Designing a minibinder against a GIY-YIG domain protein

A surface that mixes greasy and charged side chains poses a chemical problem: a binder must cover the hydrocarbon without stripping water from charges it cannot pair. The target here, a GIY-YIG domain-containing protein from the Patescibacteria group, offered such a mixture to a 92-residue helical minibinder. Every structure and binding effect below was computed, and none was measured.

Target: MHPCLYVLKSLKNGRFYIGSTSDLERRLKEHFGNKSKYTRETGPYKIVFSQIYETLHEARRAEKWLKSLKDRSFIVRIIQSGRLEKKF

Starting binder: NEEEAKVRALIYKYTFDILLDMLAGEVSDDDEDGKAFIRDMVSDLLDYLAANPGALRFSDEQIRIVEEGARRLPDVSPEDFDELIALMKANQ

Predicted complex (target, then binder):
């Protein structure tokens, strides 16, 4: 079990999607288990960021906080640095 | 650390699954944006596999999909596709 924050980037429109999970492999299978999803308007997606937290609660707070910023430049910066330093 | 290495392996396994879907038919030869994304994904995967030999295993079907995709998209990094196919064959 690996509680983590992750960010997806749409390869078709460049938009970021922020999520958190206690089981990244299961969550990715849920997102992409239907191959026809690659014909959808916004897919496919690339995972561009991940960070492990000690608990799912921390990962969920990180997700909510990052979404609330509505700040693409900040998302680009953490993708480049590989780390979100804020504690939750 | 070991937990971060496991998460990174999952990310690259997922990246490879996306690449297979794009090569299997989602990207046509006239889709320059799709081809640019394939080039980026192949480069990332090669860097990962070079740094982590044996971290992923590949089936004959996965290799066939990559080979067919490379033939269908001949101007998308042919040297990188050759290297990827060689690495996949070495890690079955």
């Amino acid at each position: 079990m690996h509680p983590c924050l992750y960010v997806l980037k749409s390869l078709k429109n460049g938009r970021f999607y922020i999520g958190s999970t206690s089981d990244l492999e299961r969550r990715l299978k849920e997102h992409f288990g239907n191959k026809s999803k690659y014909t959808r308007e916004t897919g496919p997606y690339k995972i561009v960021f991940s960070q492990i937290y000690e608990t799912l609660h921390e990962a969920r707070r990180a997700e909510k906080w990052l979404k609330s910023l509505k700040d693409r430049s900040f998302i680009v910066r953490i993708i480049q640095s590989g780390r979100l330093e804020k504690k939750f | 650390n070991e937990e971060e290495a496991k998460v990174r392996a999952l990310i690259y396994k997922y990246t490879f699954d996306i690449l297979l879907d794009m090569l299997a038919g989602e990207v046509s030869d006239d889709d320059e944006d799709g081809k640019a994304f394939i080039r980026d994904m192949v480069s990332d995967l090669l860097d990962y596999l070079a740094a982590n030999p044996g971290a992923l295993r590949f089936s004959d079907e996965q290799i066939r999909i990559v080979e067919e995709g490379a033939r269908r998209l001949p101007d998308v990094s042919p040297e990188d596709f050759d290297e990827l196919i060689a690495l996949m064959k070495a890690n079955q």

Each mutant was made from the best design so far, called the template, and compared with it. Mutations always refer to the binder. The starting design had no reliable placement on the target, so its residues had no contacts that could be assigned.

1. Arg8Ile, Ile11Lys and Tyr14Leu altered the binder's first helix, moving a positive charge and removing an aromatic ring. Predicted binding decreased. The mutant could not be placed reliably either, leaving no contacts to explain the result.

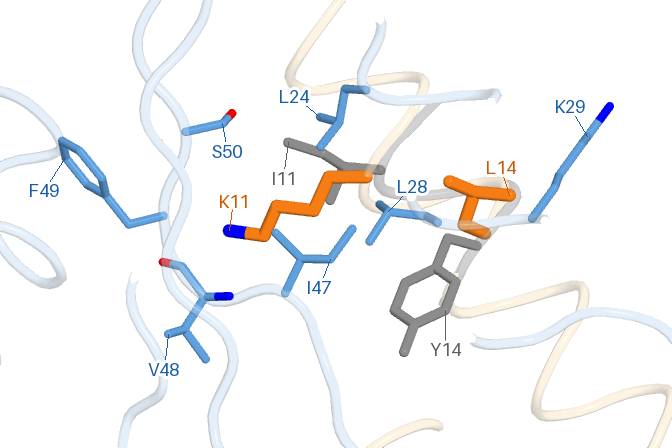
Tyr14Leu and Ile11Lys near target Leu24, Leu28 and Ile47, with old side chains in gray, new ones in orange and target residues in blue. Dashes in these pictures mark polar contacts in a single prediction; some don't hold up in repeat predictions, and the text doesn't count them.

2. Tyr14Phe removed a hydroxyl from the first helix, and Asp21Gln replaced an acid with a longer, neutral amide. Computed affinity stayed about flat. The binding position remained uncertain, and the template was kept.

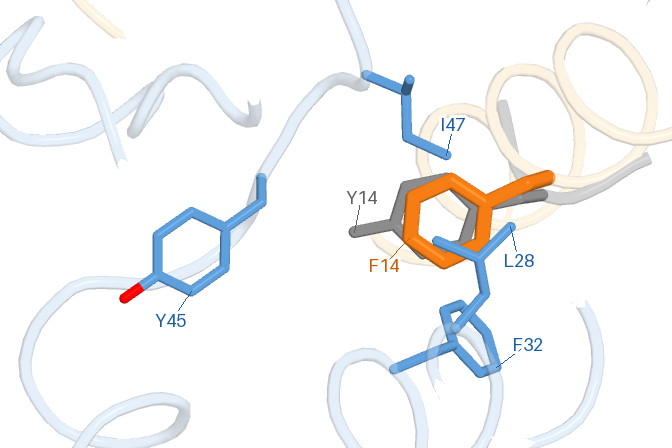
Tyr14Phe with target Leu28, Phe32, Tyr45 and Ile47.

3. Lys6Glu reversed a charge in the first helix, while Ile11Ala and Tyr14Leu shrank two side chains. The prediction was a decline from the template. Less hydrocarbon was available for burial, a possible cause that could not be checked without a dependable pose.

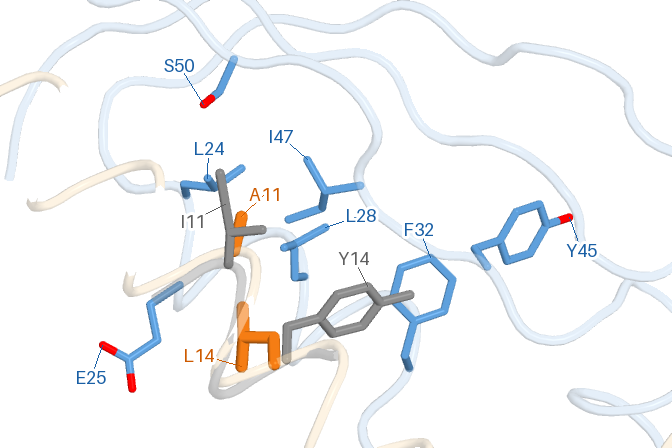
Tyr14Leu and Ile11Ala with target Leu24, Leu28, Phe32 and Ile47.

4. Tyr14Phe was paired with Met22Ala, which shortened a flexible side chain in the same helix. The predicted outcome was little change in affinity. Phe14 now lay against target Leu28, Lys29 and Phe32, while Ala22 had no lasting partner. That largely greasy patch plausibly suited a phenyl ring, but the mutant was not carried forward.

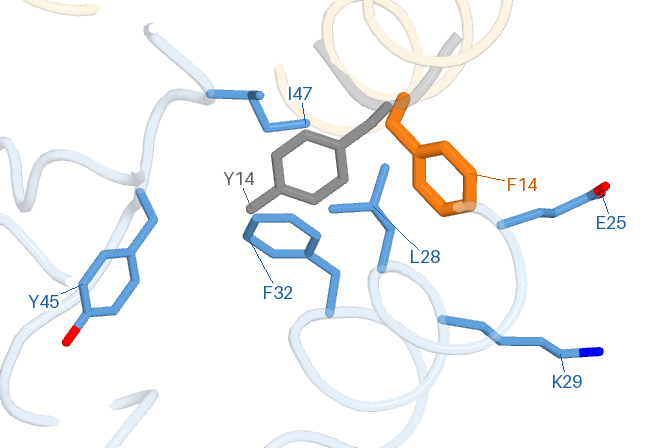
Tyr14Phe with target Leu28, Lys29 and Phe32.

5. Asp21Leu and Asp44Ser removed one acid from each of the first two helices. The pair was a predicted loss for binding. No trustworthy pose emerged, although less negative charge might have meant less attraction to a target rich in lysine and arginine.

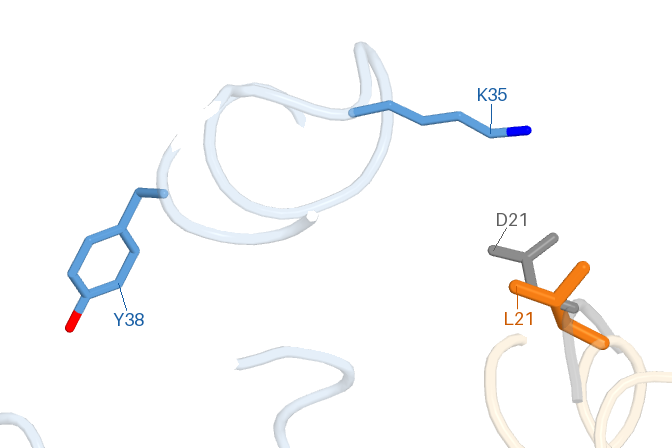
Asp21Leu with target Lys35 and Tyr38.

6. Tyr14Arg, in the first helix, and Glu26Arg, in the following loop, replaced a ring and an acid with cations. This mutant ranked below the template for predicted binding. Its placement was unresolved, so repulsion from the basic target was only a possible explanation.

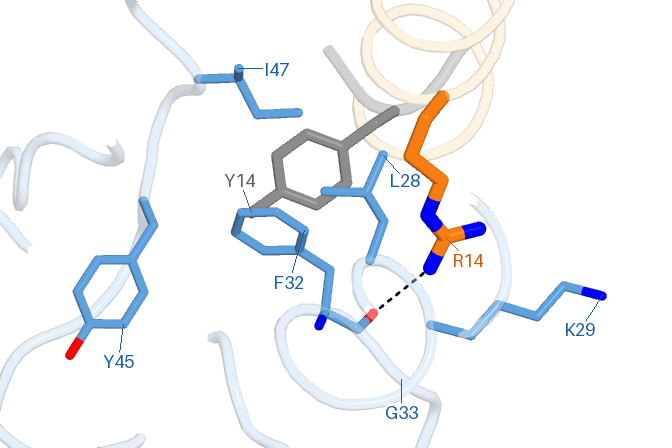
Tyr14Arg with target Leu28, Lys29, Phe32 and Ile47.

7. Asp21Asn neutralized an acid in the first helix without changing its size much, and Glu26Asp shortened the loop acid. Modelled binding hardly changed. Neither new residue could be assigned contacts, and the template stood.

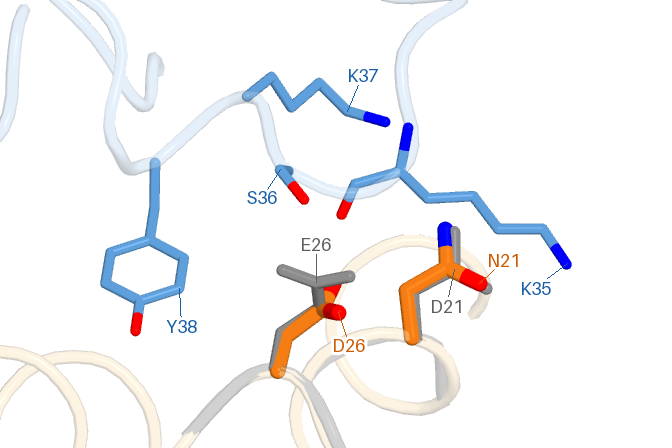
Glu26Asp and Asp21Asn near target Lys35, Ser36, Lys37 and Tyr38, with the old binder laid onto the new pose.

8. Ile18Gly deleted a side chain from the first helix, and Phe37Leu took a ring from the second. Computed affinity went down. Glycine tends to destabilize helices, which may have contributed, but there was no credible interface to inspect.

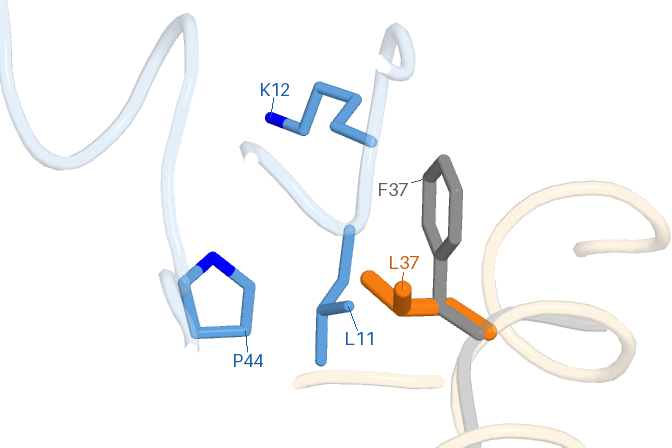
Phe37Leu near target Leu11, Lys12 and Pro44, with the old binder laid onto the new pose.

9. Tyr14Phe was combined with Asp44Leu, which put hydrocarbon in place of an acid in the second helix. Predicted affinity declined from the template's, and the pose stayed uncertain. Tyr14Phe had appeared in two roughly neutral mutants, and both mutants lacking Asp44 had fared worse, so suspicion fell on losing that acid, though it was never changed alone.

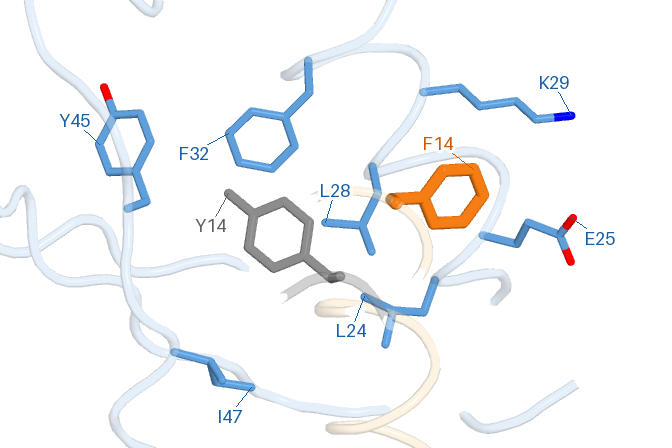
Tyr14Phe with target Leu24, Leu28, Phe32 and Ile47.

10. Glu3Asp shortened an acid near the binder's amino terminus, and Asp40Asn neutralized one in the second helix. Essentially no change in affinity was predicted. These conservative swaps left the binder without a settled position.

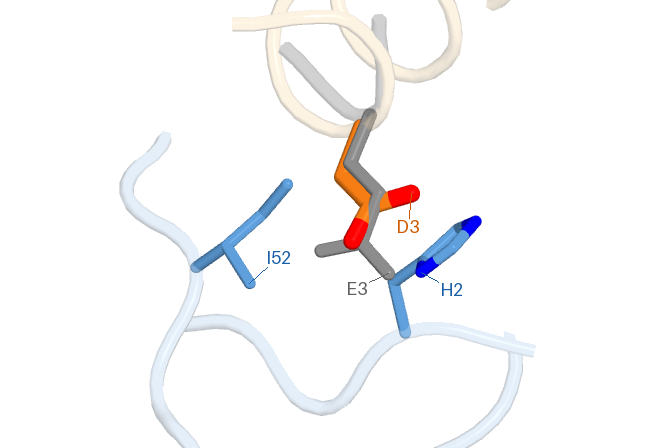
Glu3Asp with target His2 and Ile52.

11. Thr15Val exchanged a hydroxyl for a methyl in the first helix, and Ile65Met replaced a branched side chain in the third. Together they were a loss for modelled binding. With the placement still doubtful, contacts offered no explanation.

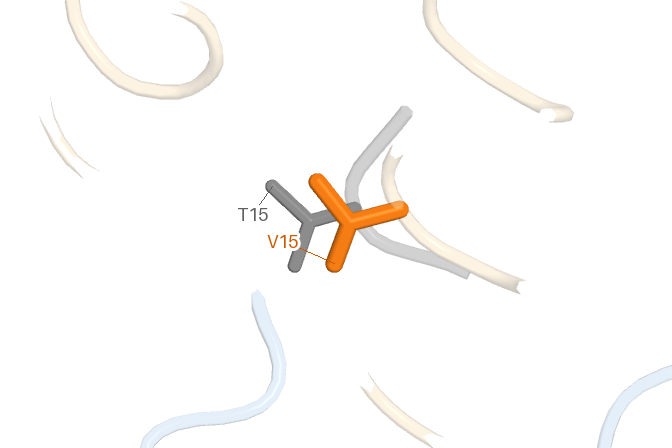
Thr15Val, with no target residue close enough to be drawn.

12. Lys6Glu and Tyr14Phe in the first helix were joined by Phe37Tyr in the second, all at positions without assignable contacts. The mutant ranked higher for predicted binding and became the template. Glu6 hydrogen-bonded to target His2, Phe14 rested on target Leu28 and Lys29, and Tyr37 lay against target Leu11, Lys12, Tyr38 and Pro44. Both helices now had a ring on the target, and tyrosine plausibly suited a patch mixing hydrocarbon with polar groups. No single mutation could be credited.

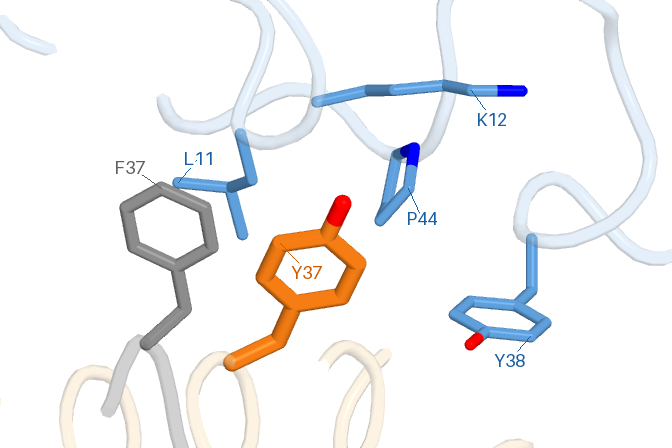
Phe37Tyr with target Leu11, Lys12, Tyr38 and Pro44.

13. Glu6Asp shortened the hydrogen-bond partner of target His2, and Phe14Leu removed the ring on target Leu28 and Lys29. Asp31Tyr replaced a loop residue that had both touched and hydrogen-bonded to target Tyr38. Predicted binding decreased sharply, and the reliable pose was lost. Disturbing several footholds together probably cost too much. Every mutant with Leu14 had fared worse, though always with other mutations alongside.

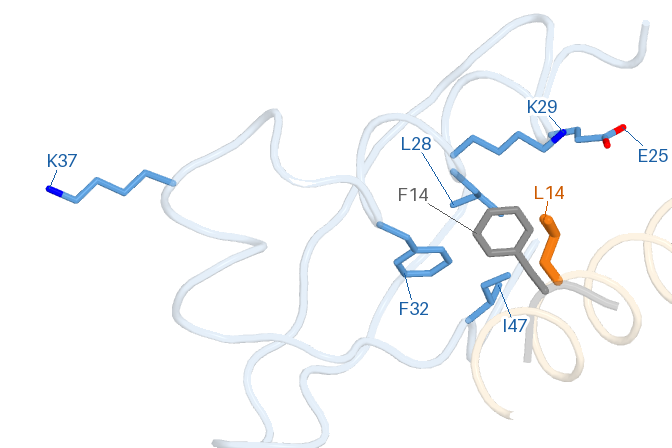
Phe14Leu with target Leu28, Lys29, Phe32 and Ile47.

14. Glu6Arg reversed the charge facing target His2, and Ile18Thr put a smaller, polar residue where isoleucine had pressed on target Lys37. Computed affinity rose steeply, and both were carried forward. Arg6 had no persistent contact, and Thr18 only grazed target Pro44. Meanwhile, binder Glu3 took over the hydrogen bond to target His2, and Phe14 traded target Lys29 for Ile47. The new residues' own contacts did not explain the gain; a shift that gave the ring greasier surroundings may have helped.

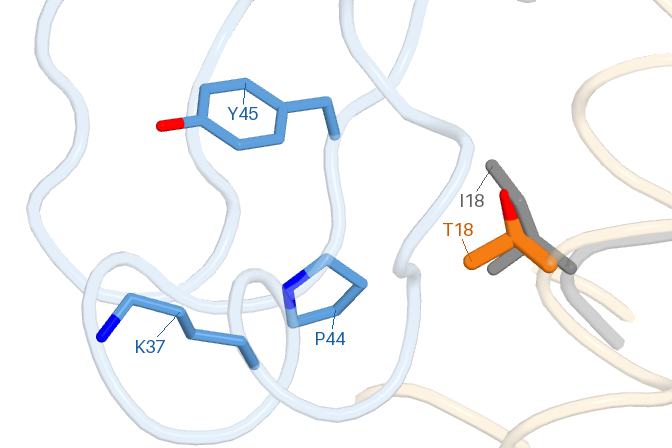
Ile18Thr with target Lys37, Pro44 and Tyr45.

15. Ile11Met changed a residue seated on target Ile47, and Asp21Trp enlarged one that had just brushed target Lys35. The prediction was a decline from the template. Met11 reached target Ile47, Val48 and Phe49, Trp21 lay on target Lys35, and binder Met41 picked up target Leu11. However, Phe14 slipped from target Ile47 back to Lys29. The added contacts may have come at the price of that ring's seating.

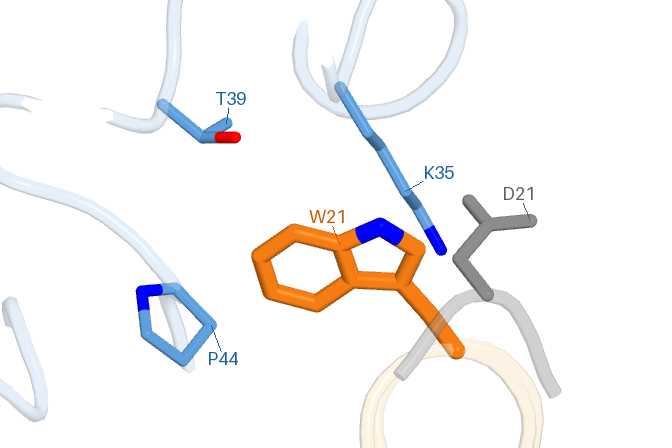
Asp21Trp with target Lys35, Thr39 and Pro44.

16. Met41Phe in the second helix and Glu68Ser in the third replaced residues with no regular target partners. A gain of affinity was predicted, making this the template. Phe41 packed against target Leu11 and Lys46, whereas Ser68 stayed out of contact and binder Met22 left target Pro44. A rigid ring covering leucine and the hydrocarbon stem of lysine was a likely benefit, although the two mutations were not separated.

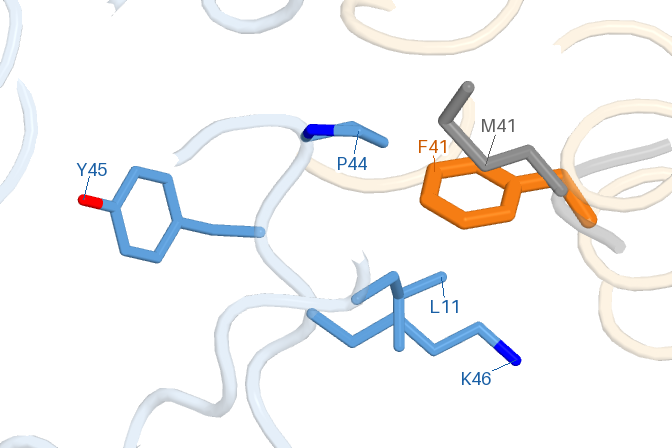
Met41Phe with target Leu11, Pro44, Tyr45 and Lys46.

17. Ile11Val trimmed the residue on target Ile47, Asp17Ala removed an acid skimming target Lys37, and Glu26Leu replaced one lying on target Tyr38 and Thr39. This was a large predicted loss for binding. Val11 still met target Ile47, but Ala17 had no steady partner and Leu26 kept only target Tyr38. Binder Leu10 gained target Leu24, while Phe14 again exchanged target Ile47 for Lys29. The displaced ring and the removal of acids near a basic target loop could both have mattered.

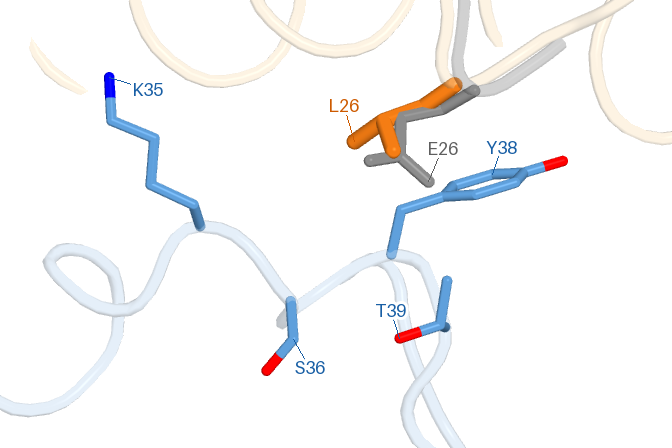
Glu26Leu with target Lys35, Ser36, Tyr38 and Thr39.

18. Glu3Ala cut back a side chain resting on target His2, and Gln62Glu added a charge in the third helix, where glutamine had no stable target contact. The mutant ranked above the template for predicted binding and was kept. Ala3 still touched target His2, Glu62 remained without a partner, and binder Met22 regained target Pro44. Alanine's preference for helices may have helped, but the contacts did not settle the cause.

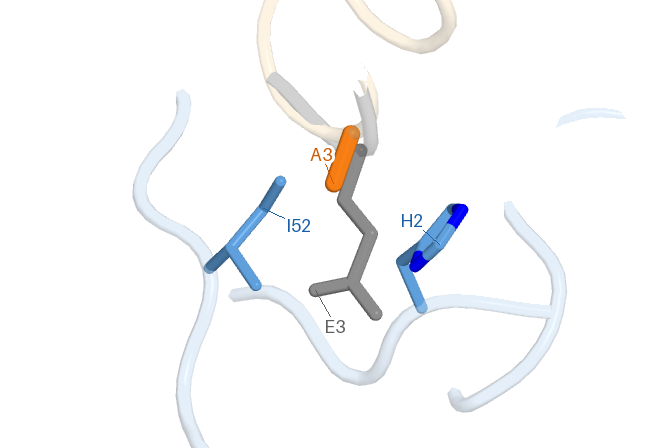
Glu3Ala with target His2 and Ile52.

This last mutant was the best overall, with a confidently modelled interface and far better predicted binding than the start. It carried Glu3Ala, Lys6Arg, Tyr14Phe, Ile18Thr, Phe37Tyr, Met41Phe, Gln62Glu and Glu68Ser.

Final binder: NEAEARVRALIYKFTFDTLLDMLAGEVSDDDEDGKAYIRDFVSDLLDYLAANPGALRFSDEEIRIVESGARRLPDVSPEDFDELIALMKANQ

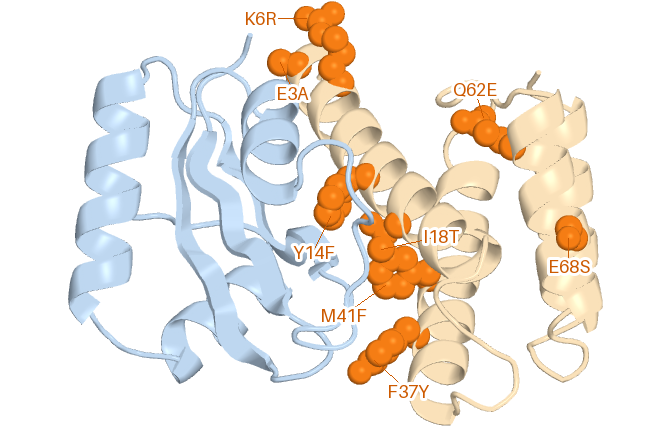
The whole final complex, with the target in pale blue, the binder in pale orange and side chains that differ from the start as orange spheres.

For this target, the predictions favored aromatic anchors bordered by acids. In the final model, binder Phe14 sat among target Leu28, Phe32, Lys37, Tyr45 and Ile47, with the branched Ile11 also on target Ile47. Binder Tyr37 and Phe41 covered target Leu11 and Pro44, and Met22, Glu26 and Val27 gathered around target Tyr38. At one end, the small Ala3 and greasy Val7 touched target His2, to which Arg6 now hydrogen-bonded.

The polar border paired binder Asp40 and Asp44 with target Lys46, and Asp31 with target Arg40, through salt bridges. Binder Asp17 and the modestly sized Thr18 lay against target Lys37, whose backbone hydrogen-bonded to Asp21. Since mutations always came in groups, the warnings are tentative: the predictions disfavored leucine or arginine at binder position 14, replacing Ile11, and exchanging the acids at 17, 21, 26, 31 or 44 for hydrophobic residues.